# Minibinder design against a Bacteroidota HPt domain-containing protein

Target sequence: MGYRYLNADWVAMMSQDDRELLQDLYNLFSEQCGRLTEFLAQIPKTPPIDSQAANALADLLHKTRGSASSLGIQHIPDAMRALEAEVRSGAAWDSVVSTLHALHSQLNEALGEFRNYIEAQAGR

Starting binder sequence: MSLEKIFKYYEKLQKAAIEFYEKNPKITEEELENMLENAYNVFEELVKIWEEEQKKKGGGGKKN

In silico complex, binder last:
């Protein structure tokens, strides 16, 4: 069965059956996605947002993109890079929030795919 | 997690990026550079987690 986001060939080549590596990388990615969830829960729907919050979001997007890419997650990292650039350039907050909710939903789906990959390896 | 393991994970990610580049003619040199940058970002985050764990083990003013 194919994955929507996960490049299974990359994961297999990268991990070489090192299940501890896969679990540790999953835990890192999961924590970063969790920080994004907390950011979304704390943001007013109609700010102005101060520059500190914008920089924090941009930094979180950058780090989460790196982890997602290293885990073989496809498509989402390009969208994250684009949103990071929009945040740093001062794009309208309602647009940023709308895009971020969509990305957050996609990241959660990707997390599920990676978890399923790990469980399938353990079941062999 | 030990620093030795974190360096080993970084090495594995670097080697995987290079091997993927070599096996996939559609992958550009720029894409390889991005993959290596992403590997470094993972390495940095793991080191940060390791540093936080050392503080909890009493290595930095922990109060236990």
């Amino acid at each position: 069965m194919g994955y929507r986001y996960l490049n299974a060939d990359w994961v297999a080549m990268m991990s070489q059956d090192d299940r501890e590596l896969l679990q540790d990388l999953y835990n890192l990615f999961s924590e970063q996605c969790g920080r994004l969830t907390e950011f979304l829960a704390q943001i007013p729907k109609t700010p102005p947002i101060d520059s500190q919050a914008a920089n924090a979001l941009a930094d979180l997007l950058h780090k989460t993109r790196g982890s997602a890419s290293s885990l073989g997650i496809q498509h989402i990292p390009d969208a994250m890079r684009a949103l990071e650039a929009e945040v740093r350039s001062g794009a309208a907050w309602d647009s940023v929030v709308s895009t971020l909710h969509a990305l957050h939903s996609q990241l959660n789906e990707a997390l599920g795919e990676f978890r399923n990959y790990i469980e399938a390896q353990a079941g062999r | 997690m030990s620093l030795e393991k974190i360096f080993k994970y970084y090495e594995k990610l670097q080697k995987a990026a290079i091997e993927f580049y070599e096996k996939n003619p559609k992958i550009t040199e720029e894409e390889l550079e991005n993959m290596l940058e992403n590997a470094y970002n993972v390495f940095e985050e793991l080191v940060k987690i390791w540093e936080e764990e050392q503080k909890k083990k009493g290595g930095g003013g922990k109060k236990n």

The site on this HPt domain-containing protein is mostly helical. The binder's first helix lies against target Trp10, Met13, Met14 and Leu21, near the acidic Asp18, Glu20 and Asp24. Its second helix crosses target Leu28 and the stretch from His62 to Leu71, close to Arg81.

All structures and outcomes here are a model's predictions, not laboratory measurements. Each trial modifies the incumbent, the best design so far, and is compared with it.

## Trial 1: Ser2 to Lys, Asn38 to Asp

The predicted verdict is an improved binder, and both changes are kept. Asn38 hydrogen-bonds to target Arg65 and Ser69. Asp38 keeps the Ser69 bond and forms a salt bridge with Arg65, as does binder Glu37. Position 2 has no lasting contact before or after, so the added acid is the likelier cause.

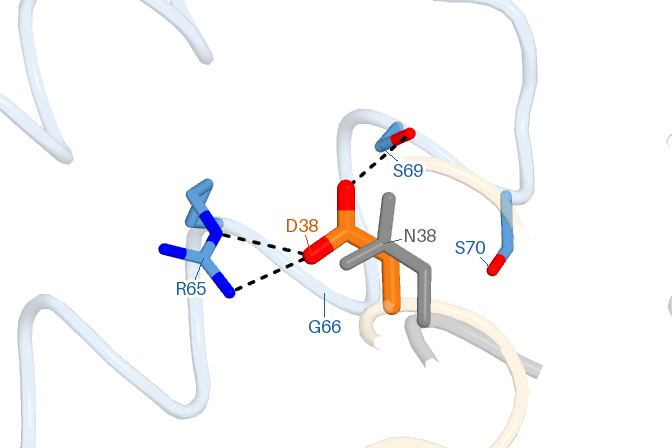
Asn38 to Asp, with the old side chain gray, the new one orange, and target Arg65, Gly66, Ser69 and Ser70 blue. Each close-up shows one of several predicted models, with close polar atoms joined by dashes; the description keeps to bonds found in a majority of the models.

## Trial 2: Lys12 to Tyr, Ala16 to Val, Phe20 to Glu

These changes probably impair predicted binding severely, and the model cannot place the binder reliably. In the incumbent, Lys12 pairs with target Asp18, while Ala16 and Phe20 cover target Trp10 and the nearby methionines. Lost charge pairing, crowding at 16 or an acid on a nonpolar patch could each be responsible.

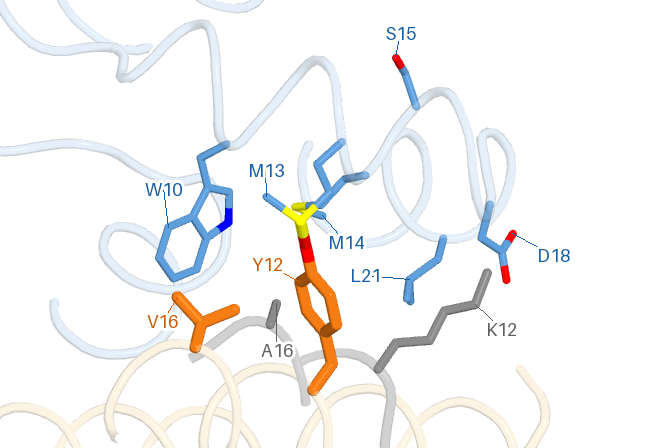
Lys12 to Tyr and Ala16 to Val, with target Trp10, Met13, Met14 and Asp18.

## Trial 3: Tyr9 to Asp, Met35 to Gln, Asp38 to Asn

This variant is predicted to associate less readily than the incumbent. Tyr9 lies against target Leu21 and hydrogen-bonds to Asp24, whereas Asp9 brings negative charge near target Asp18 and Asp24. Gln35 trades contact with target Trp10 for a bond to the Ser69 backbone, and Asn38 loses the Arg65 salt bridge. Poorer charge matching on both helices plausibly contributes.

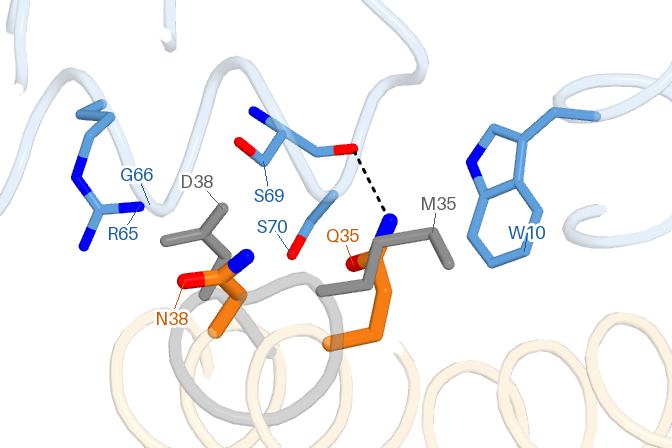
Asp38 to Asn and Met35 to Gln, with target Trp10, Arg65 and Ser69.

## Trial 4: Lys12 to Arg, Phe20 to Ile, Asn41 to Ser

The model's verdict is better binding, and this variant becomes the incumbent. Arg12 gives up the lysine's bridge to target Asp18, instead lying along Met14 and Gln16 and hydrogen-bonding to the Met14 backbone. Ile20 retains target Trp10 but not Met13, and Ser41 loses the asparagine's bond to target His62. Since those two shed contacts, arginine is the likeliest contributor, though it is not isolated.

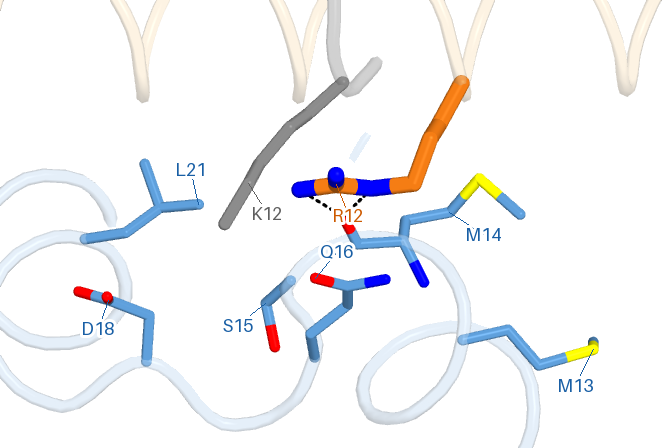
Lys12 to Arg, with target Met14, Gln16 and Asp18.

## Trial 5: Met1 to Asn, Asp38 to Ser, Ala39 to Pro

Predicted binding probably suffers greatly, and no reliable complex emerges. The incumbent's Met1 rests on target Glu20, Leu21 and Asp24, and its Asp38 now bridges to both Arg65 and Arg81. Serine cannot supply that charge. Ala39 only grazes target Ser70, but proline there may distort the helix.

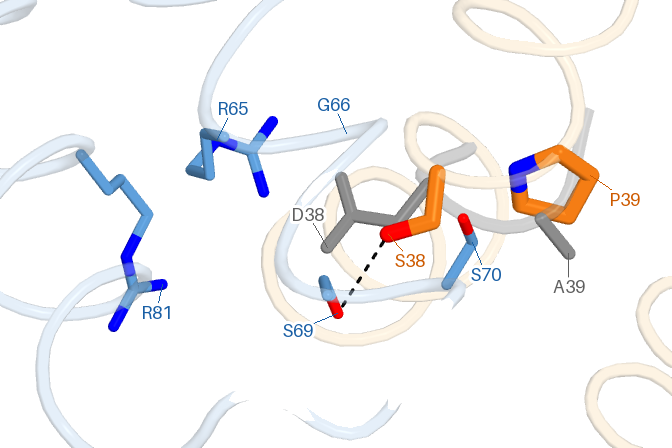
Asp38 to Ser and Ala39 to Pro, with target Arg65, Ser69, Ser70 and Arg81.

## Trial 6: Glu4 to Lys, Val42 to Ile, Lys55 to Arg

The variant is expected to associate about as readily as the incumbent, which stays. Val42 touches target Ser67 and Ser70, and the longer isoleucine also reaches Leu28 and Leu71. Positions 4 and 55 remain out of steady contact. The extra packing brings no net gain in this combination.

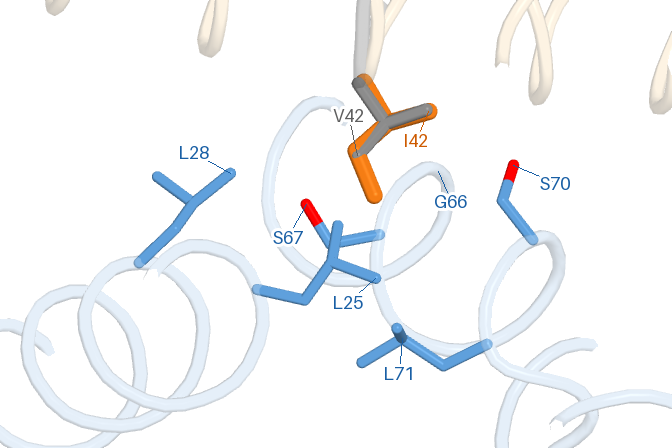
Val42 to Ile, with target Leu28, Ser67, Ser70 and Leu71.

## Trial 7: Met1 to Ser, Ile20 to Ala, Val42 to Phe

The predicted verdict is a badly impaired binder. Ser1 loses the methionine's contacts, and Ala20 no longer reaches target Trp10. Phe42 extends to target Leu25, Leu28 and Leu71, but binder Ala16 loses target Met14. The ring may be too bulky, or the two shortened side chains may cost more than it adds.

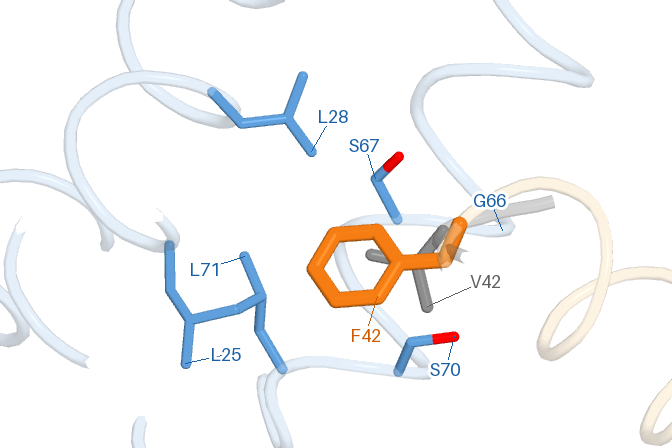
Val42 to Phe, with target Leu25, Leu28, Ser67, Ser70 and Leu71.

## Trial 8: Glu37 to Ala, Ser41 to Thr, Leu46 to Tyr

These changes probably weaken binding in the model. Ala37 loses the glutamate's contact with target His62, while Thr41 sits closer to His62 and Gly66 than serine does. Leu46 lies against target Asp24 and Leu25; Tyr46 touches Leu25 and Leu28 and bonds to the Asp24 backbone. Binder Met1 loses target Glu20 and Leu21, suggesting that the larger ring may shift the first helix.

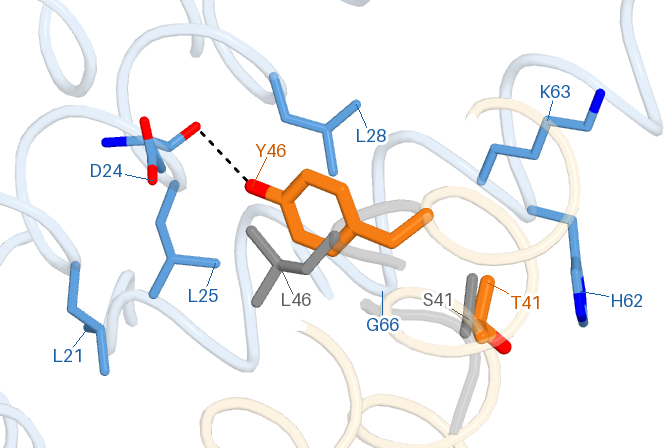
Leu46 to Tyr and Ser41 to Thr, with target Asp24, Leu25, Leu28, His62 and Gly66.

## Trial 9: Lys5 to His, Asn34 to Trp, Glu53 to Thr

The modelled variant associates less readily than the incumbent. Lys5 forms salt bridges with target Asp18 and Glu20, whereas the shorter, mostly neutral histidine only hydrogen-bonds to Asp18. Trp34 still touches target Arg81 but lacks the asparagine's hydrogen bond. Thr53 removes an acid near target Asp24, a relief that apparently does not offset these losses.

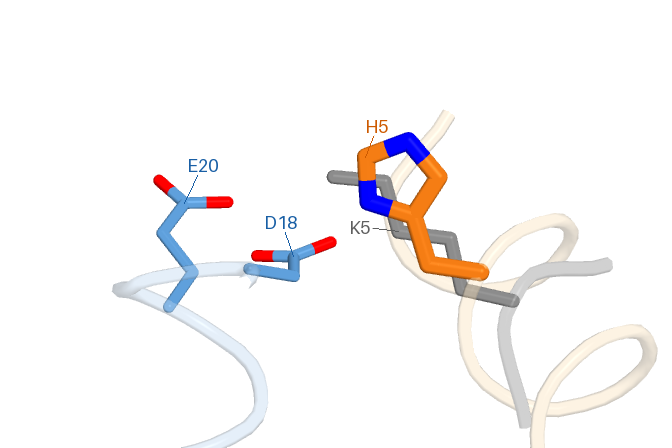
Lys5 to His, with target Asp18 and Glu20.

## Trial 10: Glu37 to Gln, Ile49 to Val

The computed verdict is an equivalent binder, so the incumbent stays. Gln37 keeps the contact with target His62 and adds a hydrogen bond to Arg65. Val49 loses the isoleucine's contact with target Leu28 and just brushes Asp24. The effects may be small, or they may cancel.

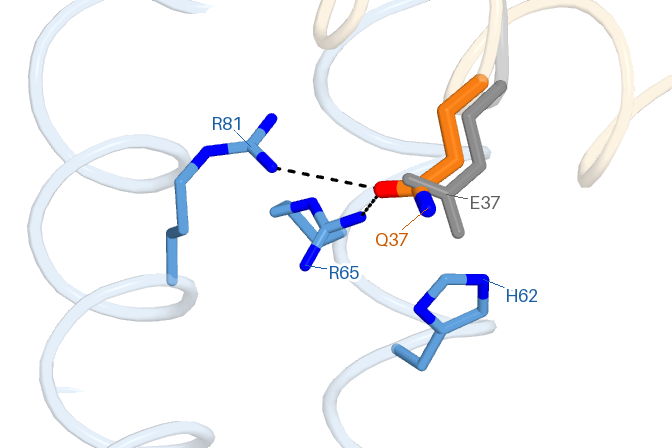
Glu37 to Gln, with target His62, Arg65 and Arg81.

## Trial 11: Lys5 to Met, Asp38 to Leu, Glu53 to Lys

These changes probably reduce predicted binding sharply. Met5 touches target Asp18 but cannot form salt bridges. Leu38 rests on target Arg65 and Gly66, without the aspartate's arginine pairing or serine hydrogen bonds. Lys53 turns a likely repulsion into bridges with target Glu20 and Asp24, yet the polar contacts lost at 5 and 38 seem to matter more.

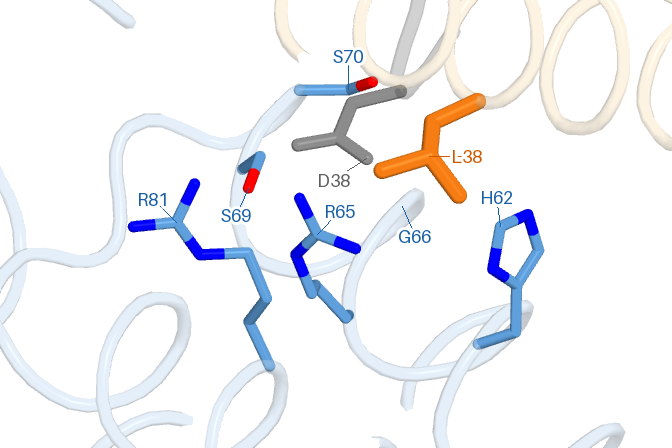
Asp38 to Leu, with target Arg65, Gly66, Ser69, Ser70 and Arg81.

## Trial 12: Tyr9 to Ala, Val42 to Phe, Glu53 to Phe

This variant is predicted to associate far less readily than the incumbent. Tyr9 spans target Met14, Ser15, Leu21 and Leu25 and bonds to the Ser70 backbone; alanine retains only Leu21. Phe42 adds target Leu25 and Leu71, and Phe53 reaches Leu28. Losing the tyrosine probably leaves a gap, though crowding at 42 may also contribute.

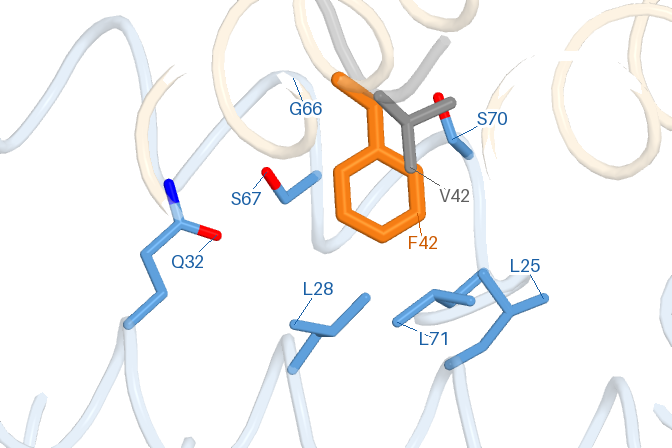
Val42 to Phe, with target Leu25, Ser67, Ser70 and Leu71.

## Trial 13: Leu13 to Ala, Glu37 to Ile, Ala39 to Leu

The model's verdict is a much poorer binder, with no dependable placement on the target. The incumbent's Leu13 nestles among target Trp10, Met14 and Ser70, where alanine would likely leave a cavity. Ile37 removes a polar group beside target His62, and Leu39 may crowd Ser70. These effects cannot be separated.

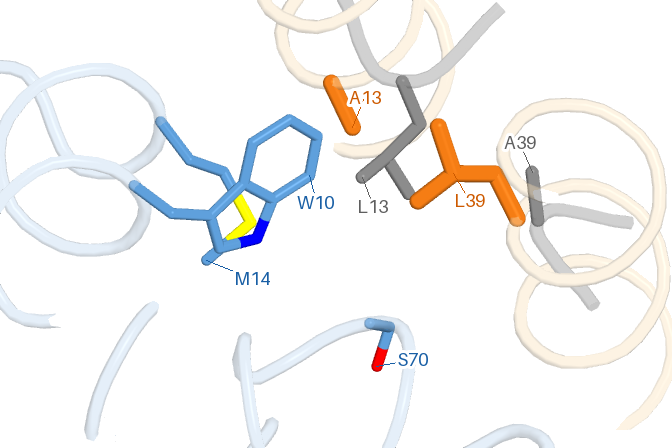
Leu13 to Ala and Ala39 to Leu, with target Trp10, Met14 and Ser70.

## Trial 14: Tyr40 to Lys, Val42 to Ile, Ile49 to Lys

These changes probably improve predicted binding, and all are carried forward. Ile42 again adds target Leu28 and Leu71 to the valine's contacts. Lys49 lies against target Leu28, as isoleucine does, and its charged tip also pairs with Glu31. Position 40 has no steady contact either way. Since Ile42 brings no net gain in trial 6, the new salt bridge may make the difference, alone or with that packing.

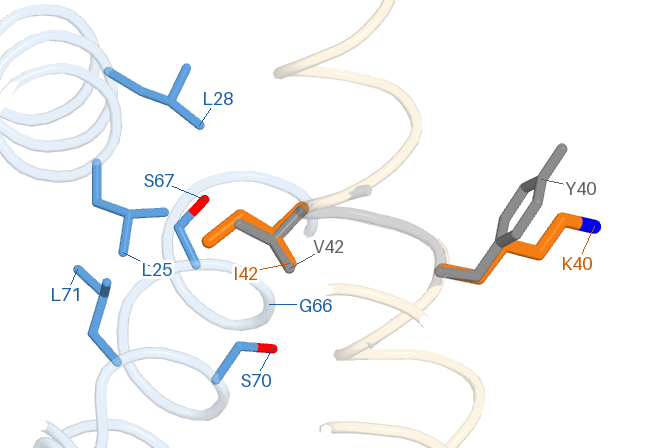
Val42 to Ile and Tyr40 to Lys, with target Leu28, Ser67, Ser70 and Leu71.

## Trial 15: Met1 to Gly, Asp38 to Pro

The variant is expected to associate much less readily than the incumbent. Gly1 loses contact with target Glu20 and Asp24. Pro38 keeps only target Gly66, giving up the arginine bridges and serine hydrogen bonds, and binder Asn34 loses target Arg81. Proline may both dismantle this polar network and bend the helix.

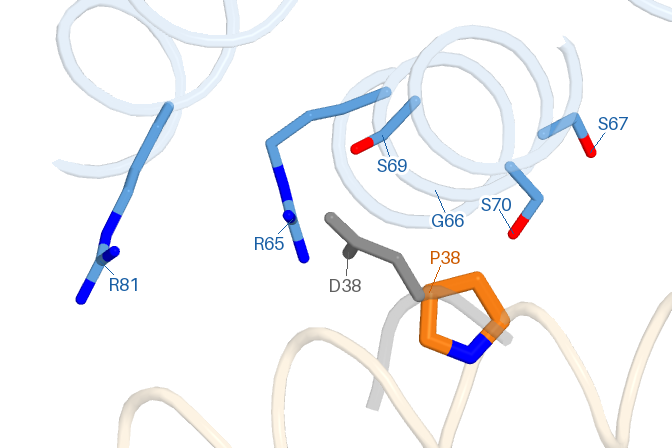
Asp38 to Pro, with target Arg65, Gly66, Ser69, Ser70 and Arg81.

## Trial 16: Lys2 to Ser, Arg12 to Lys, Ile42 to Val

The predicted verdict is an impaired binder, and the incumbent stays. Lys12 still touches target Met14 and Gln16 but lacks the arginine's backbone hydrogen bond. Val42 withdraws from target Leu28 and Leu71, and Ser2 gives up only a glancing contact with target Glu20. This supports Arg12 and Ile42 without dividing the credit.

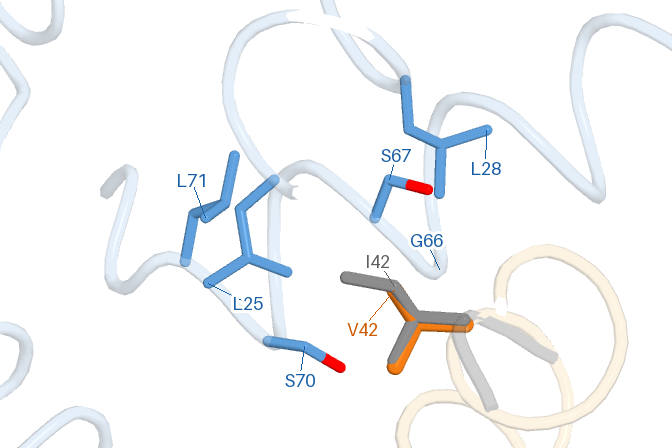
Ile42 to Val, with target Leu28, Ser67, Ser70 and Leu71.

## The resulting design

The best design comes from trial 14 and carries Lys2, Arg12, Ile20, Asp38, Lys40, Ser41, Ile42 and Lys49. It is predicted to bind far better than the start, with a confidently modelled interface.

Final binder sequence: MKLEKIFKYYERLQKAAIEIYEKNPKITEEELENMLEDAKSIFEELVKKWEEEQKKKGGGGKKN

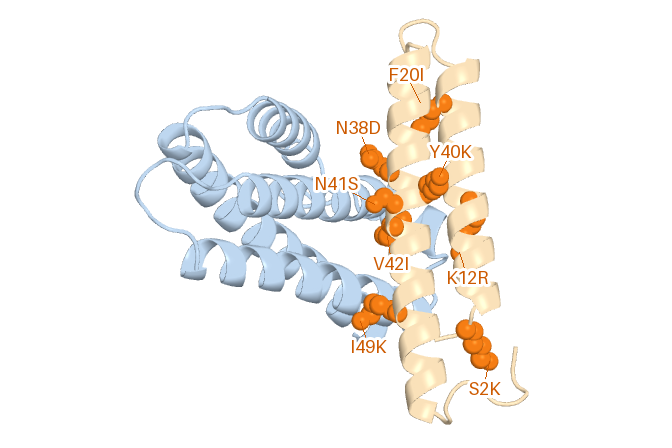
The whole final complex, with the target pale blue, the binder pale orange, and side chains that differ from the start as orange spheres.

## What this target wants

Every trial combines changes, so preferences at single positions are inferences. The predictions favor a nonpolar core. Binder Tyr9, Leu13, Ala16 and Ile20 cover the target patch around Trp10, Met14 and Leu21, while Ile42 and Leu46 meet the target's Leu25, Leu28 and Leu71.

Around that core, they favor matched charges and hydrogen bonds. The best-supported choice is aspartate at binder position 38, facing target Arg65, Arg81 and Ser69: every variant that replaces it fares worse. Binder Asn34 and a glutamate or glutamine at 37 suit the same region. Lys5 complements target Asp18 and Glu20, Lys49 complements target Glu31, and Arg12 reaches the target's Met14 backbone.

The predictions argue against shortening binder Met1, Tyr9 or Leu13, reducing Ile20 to alanine, placing acids at 9 or 20, and putting proline in the second helix. Aromatic rings at 42 and 46 appear only in poorer variants despite their added contacts, so medium-sized aliphatic side chains are the favored choice there.